# An antibody against a cubilin CUB domain

An arginine on a loop of this human cubilin CUB domain marked one side of the site, where it met acidic side chains of the starting antibody Fv. Nearby lay a strand bearing aromatic residues and a loop rich in small ones.

Target: CGGTLYGDRGSFTSPGYPGTYPNNTYCEWVLVAPAGRLVTINFYFISIDDPGDCVQNYLTLYDGPNASSPSSGPYCGGDTSIAPFVASSNQVFIKFHADYARRPSAFRLTWDS

Starting antibody: VH: QVQLQESGPGLVKPSETLSLTCTVSGFSLSKYSDHWVRQAPGKGLEWLGVIYDNGTAYYNTPFTSRLTISVDTSKNQFSLKLSSVTAADTAVYYCARISRRSRDHWGQGTLVTVSS VL: EIVLTQSPDFQSVTPKEKVTITCRASQSVLFNLHWYQQKPDQSPKLLIKHMDDLESGIPSRFSGSGSGTDFTLTINSLEAEDAATYYCQQSLQLPWTFGQGTKLEIK

All structures and outcomes here were computed, and none was measured in an experiment. H: and L: mark the antibody's heavy and light chains, each numbered sequentially, and target residues have no prefix. Each mutant was compared with its parent, the best design up to that point.

## The light-chain loops around Ser47 and Arg103

L:Asp53Glu/L:Trp96Leu left computed binding about the same and was not kept. The longer acid preserved the salt bridge to Arg103, while leucine, like the tryptophan before it, only grazed Thr80.

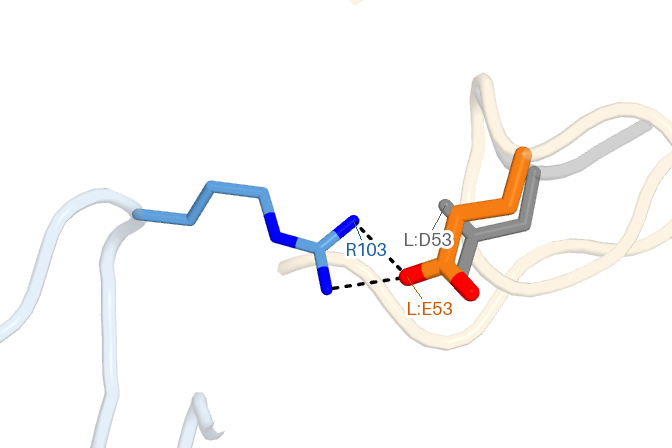
L:Asp53Glu beside Arg103, with the old side chain in gray, the new one in orange and the target in blue. Dashes in these pictures mark polar contacts in a single prediction; the text counts only contacts that most of the models share.

H:Ser102Arg/L:Leu30Phe was a better predicted binder and became the parent. The leucine had rested against Ser47, Pro104 and Ser105, and the larger ring also reached Phe45 and Ala106. This wider nonpolar contact probably helped, since H:Arg102 found no steady partner, but the swaps were not tested apart.

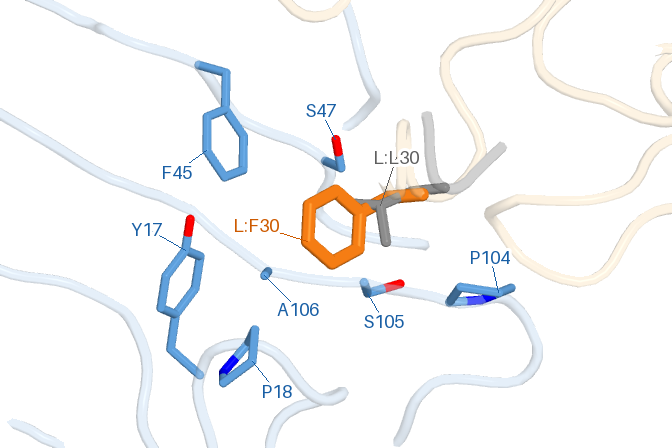
L:Leu30Phe among Phe45, Ser47, Pro104, Ser105 and Ala106.

L:Asn32Val/L:Ser91Ala made no clear difference to predicted binding, so the parent stayed. Valine gave up a hydrogen bond to Ser47 for contact with Gly78, and L:Ala91 formed a backbone hydrogen bond with Thr80. Gains and losses may have cancelled.

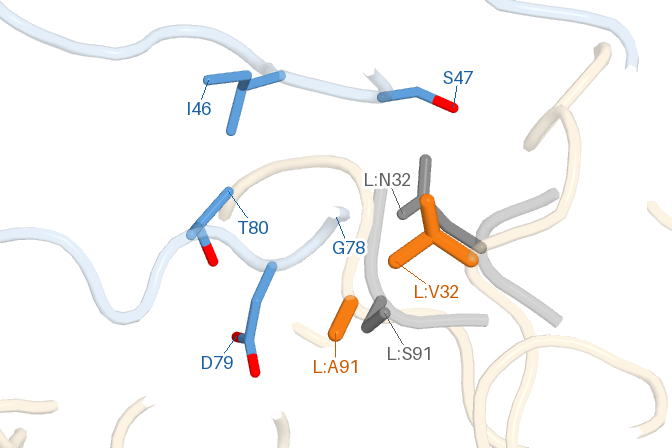
L:Asn32Val/L:Ser91Ala near Ser47, Gly78 and Thr80.

H:Ser28Thr/H:Asp53Tyr/H:Arg101Gly/L:Met51Ala was expected to bind much like the parent and was set aside. The tyrosine gained contact with Ala83, but glycine lost the arginine's hydrogen bond to the Gly52 backbone, and alanine scarcely reached Arg103. Neither residue at H:28 engaged the target.

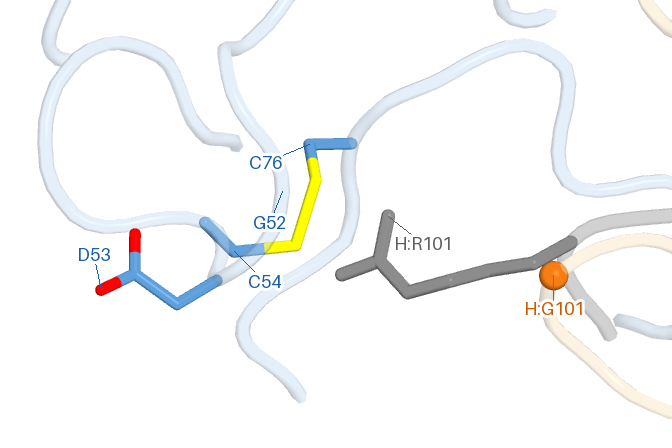
H:Arg101Gly near the target's Gly52 and Asp53.

With L:Phe30Thr/L:Met51Arg, computed binding fell sharply, and the mutant was dropped. No reliable complex was predicted, so the cause is uncertain. Threonine may have been too small to replace the ring against Phe45 and Pro104, and the new arginine may have repelled Arg103.

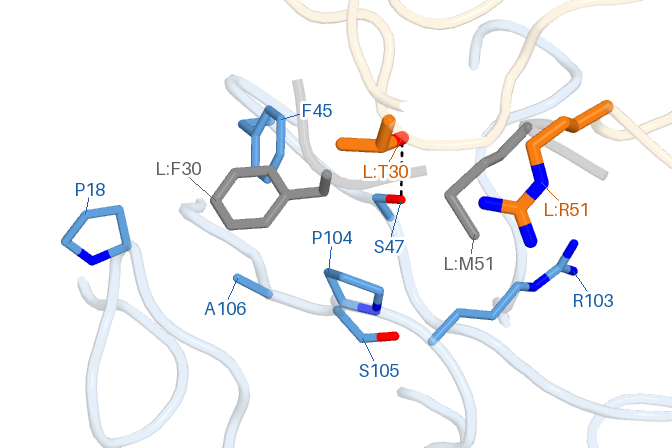
L:Phe30Thr/L:Met51Arg with Phe45, Arg103 and Pro104.

L:Phe31Asp/L:Asp52Glu was a far poorer predicted binder and was also discarded. Again the antibody could not be placed with confidence. In the parent, L:Phe31 lay against Ser47, Ile48, Asp49, Gly77, Gly78 and Arg103, so aspartate plausibly gave up packing while bringing a like charge toward Asp49. Lengthening L:Asp52 could also have disturbed its salt bridge to Arg103.

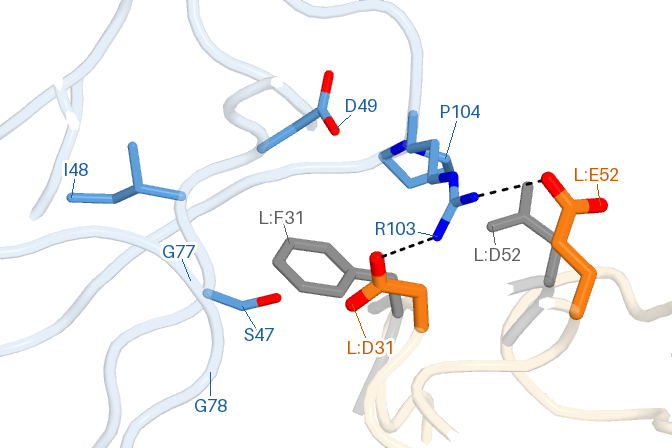
L:Phe31Asp/L:Asp52Glu with Ser47, Asp49 and Arg103.

## The aromatic strand and the Pro84 edge

Computed binding went up with H:Tyr58Arg/H:Asp104Gln/L:Ser91Ala/L:Gln93Ile, and all four swaps were carried forward. Isoleucine lost the glutamine's hydrogen bond to Tyr44 but lay against both Tyr44 and Phe45, a natural setting for a branched hydrocarbon. That is the likeliest contribution, though it was not isolated. H:Arg58 only brushed Pro84, L:Ala91 only brushed Thr80, and H:Gln104 had no steady partner.

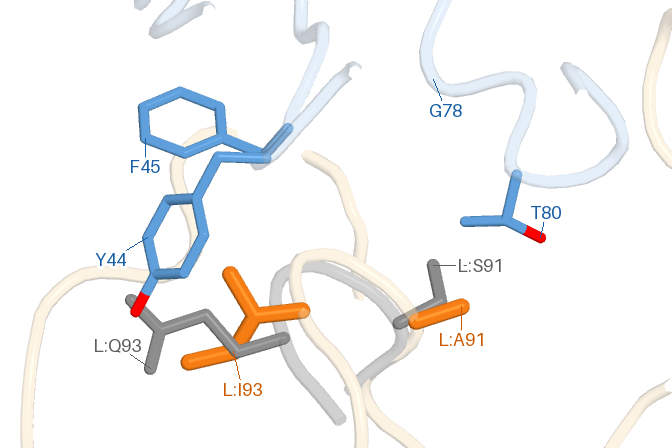
L:Gln93Ile/L:Ser91Ala beside Tyr44, Phe45, Gly78 and Thr80.

H:Gly55Arg/H:Thr56Ile/L:Asn32Val was expected to be a slightly stronger binder and became the parent. Isoleucine settled on Pro84, which threonine had hardly reached, and nearby H:Asn54 gained a hydrogen bond to that proline's backbone. Valine touched Ser47 and Gly78 without the asparagine's hydrogen bond, while H:Arg55 made no lasting contact. A closer fit around the proline may explain the small gain.

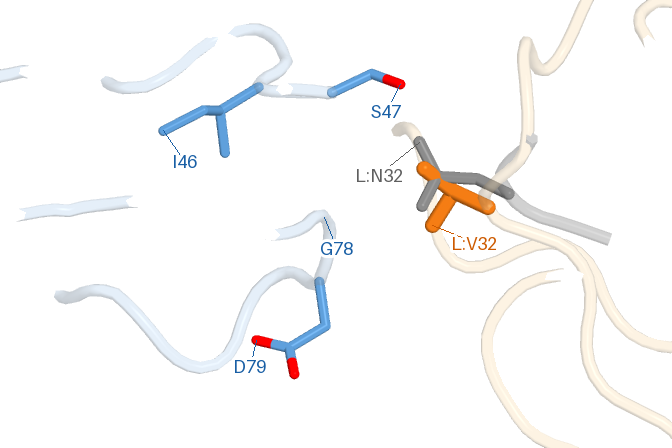
L:Asn32Val near Ser47 and Gly78.

L:Phe30Leu/L:Ile93Gln, which reversed two earlier swaps, was a poorer predicted binder and was not kept. Leucine retained only Phe45 of the ring's partners. Glutamine stayed on Tyr44 but lost Phe45, and new backbone hydrogen bonds to Asp79 apparently did not compensate. The result supported broad nonpolar coverage here without showing which position mattered more.

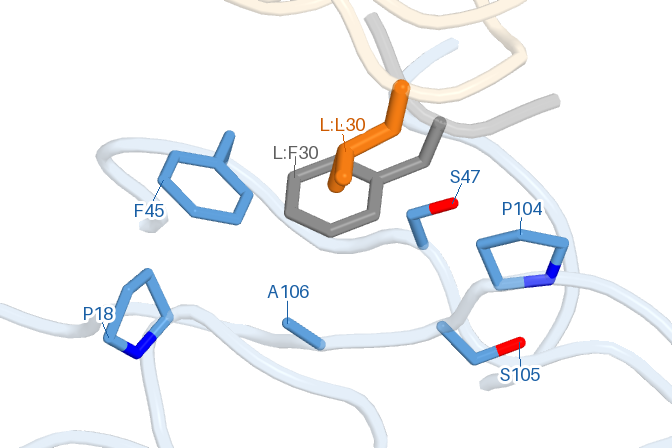
L:Phe30Leu among Phe45, Ser47, Pro104 and Ala106.

L:Phe31Tyr/L:Met51Trp/L:Leu92His/L:Ile93Met left computed binding level, and the parent stood. Tyrosine added hydrogen bonds to the backbones of Ile48, Gly77 and Gly78, and histidine bonded to Ser47 while staying on Phe45. Tryptophan spanned Arg103 and Pro104, and methionine covered the same rings as isoleucine. The new hydrogen bonds may merely have repaid the cost of taking polar groups out of water.

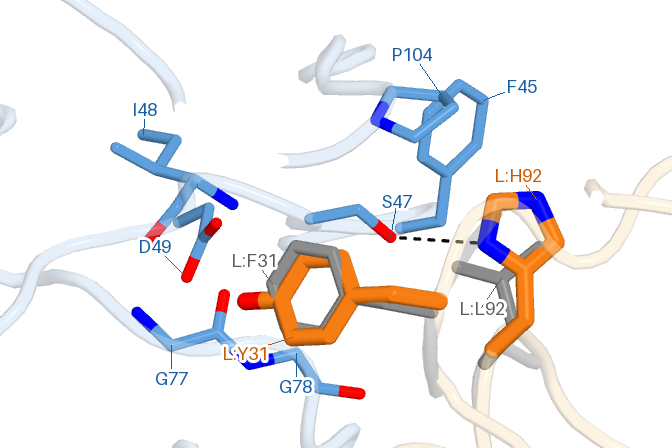
L:Phe31Tyr/L:Leu92His with Phe45, Ser47, Ile48, Gly77 and Gly78.

## The loop at Asp79 and Thr80

L:Asp53Glu/L:Trp96Pro raised computed binding and was adopted. In this parent the aspartate had no steady contact, whereas glutamate reached Arg103 to form a salt bridge. Proline lost the tryptophan's hydrogen bond to Thr80, but L:Ala91 gained a backbone bond there, perhaps because proline reshaped the loop. The same glutamate had brought no gain alongside L:Trp96Leu, when the bridge already existed, so its value may depend on context.

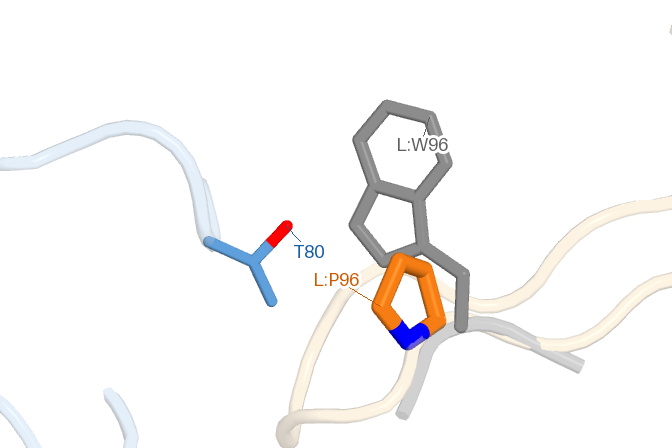
L:Trp96Pro beside Thr80.

H:Arg58Lys/H:Arg101Gly/H:Arg102Asp was an equally good predicted binder and did not replace the parent. Lysine kept a hydrogen bond that H:Arg58 had by now made to Asn42. Glycine lost the bond to Gly52, and aspartate put a like charge beside Asp79, where H:Arg102 had come to form a salt bridge. These CDR-H3 contacts therefore seemed to contribute little.

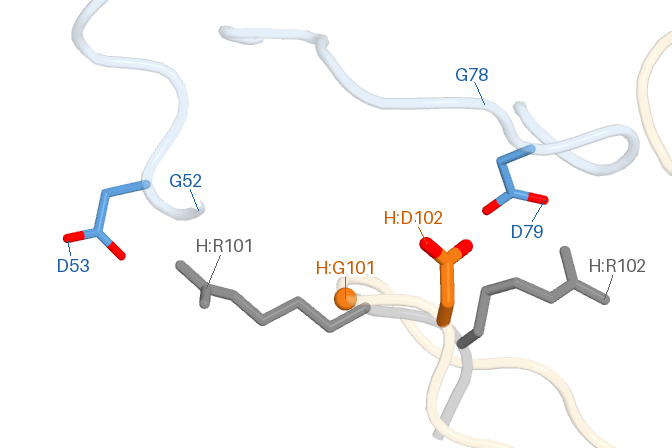
H:Arg102Asp/H:Arg101Gly near Gly52 and Asp79.

Predicted binding also held steady with H:Arg102His/L:Phe31Ser/L:Asp52Trp/L:Pro96Gln, which was set aside. Serine lost most of the ring's packing but hydrogen-bonded to Ser47 and the Pro104 backbone. Tryptophan lay against the target's Arg102 and Arg103 in place of salt bridges, histidine bonded to Asp79, and glutamine bonded to Thr80. Together, these contacts may have offset the losses.

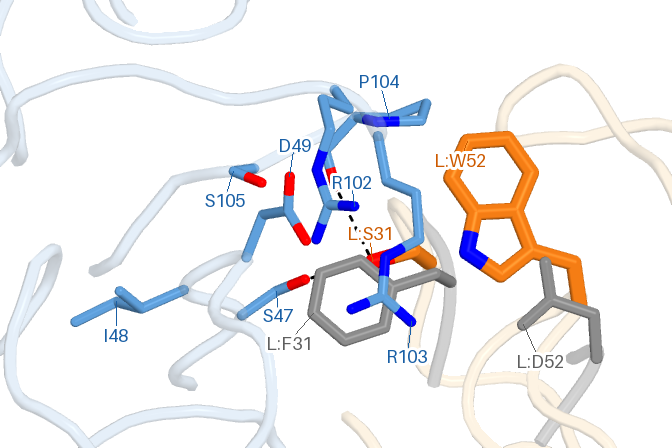
L:Phe31Ser/L:Asp52Trp with the target's Ser47, Arg102, Arg103 and Pro104.

## Ala83 and the surface facing CDR-L2

H:Asp53Tyr/L:Met51Ala was a slightly better predicted binder and was carried forward. Tyrosine reached Ala83 where aspartate had no partner, and H:Ile98 gained contact with Ser81, while alanine largely withdrew from Arg103. Both swaps had appeared in an earlier neutral mutant, where the other swaps or the different parent may have hidden a small benefit.

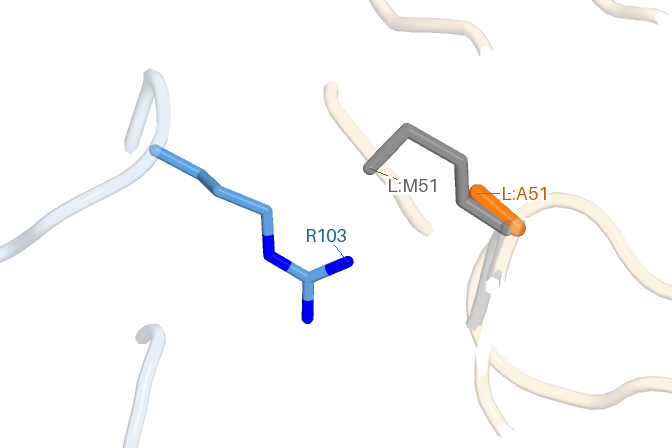
L:Met51Ala beside Arg103.

L:Phe31Asn/L:His50Gln/L:Ile93Leu was expected to be a weaker binder and was rejected. Asparagine offered a hydrogen bond to Ser47 in place of the ring's broad contact. Glutamine kept the histidine's bond to the Gly78 backbone but lost Gly77 and Arg103. Since leucine covered Tyr44 and Phe45, the decline more likely arose at L:31 or L:50.

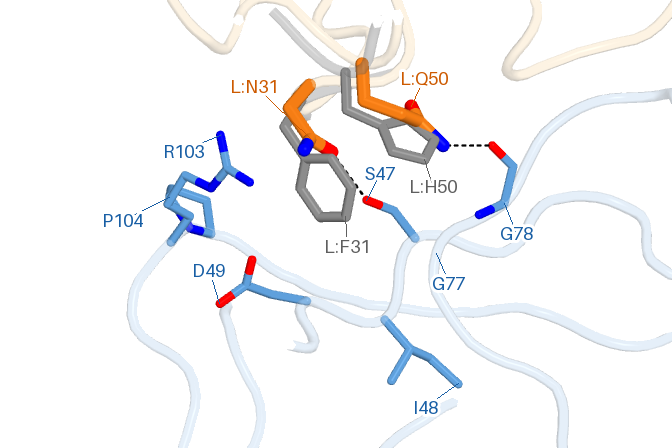
L:Phe31Asn/L:His50Gln among Ser47, Gly77, Gly78 and Arg103.

## The whole interface

The best design was the parent left by H:Asp53Tyr/L:Met51Ala. It was a far better predicted binder than the starting antibody, and its interface was modelled with confidence.

Final antibody: VH: QVQLQESGPGLVKPSETLSLTCTVSGFSLSKYSDHWVRQAPGKGLEWLGVIYYNRIARYNTPFTSRLTISVDTSKNQFSLKLSSVTAADTAVYYCARISRRRRQHWGQGTLVTVSS VL: EIVLTQSPDFQSVTPKEKVTITCRASQSVFFVLHWYQQKPDQSPKLLIKHADELESGIPSRFSGSGSGTDFTLTINSLEAEDAATYYCQQALILPPTFGQGTKLEIK

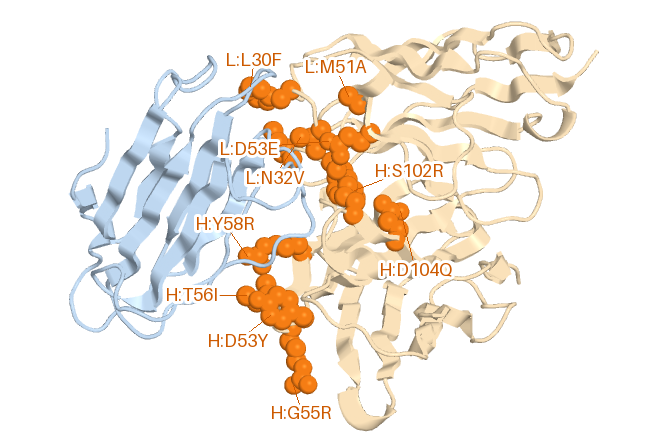
The final complex, with the target in pale blue, the antibody in pale orange and side chains that differ from the start as orange spheres.

The predictions favored nonpolar coverage of Tyr44, Phe45 and Pro104, with phenylalanine at L:30 and a hydrophobic side chain such as isoleucine at L:93. An aromatic ring suited L:31, although serine was tolerated in one combination. Around Arg103 they favored keeping L:His50 and acids at L:52 and L:53, with glutamate at L:53 paired with proline at L:96 and tryptophan tolerated at L:52. Smaller gains accompanied isoleucine at H:56 on Pro84 and tyrosine at H:53 on Ala83.

They disfavored combinations that shrank L:30, made L:93 polar, or put like charges near Asp49 or Arg103. Extra hydrogen bonds were no dependable route to stronger predicted binding.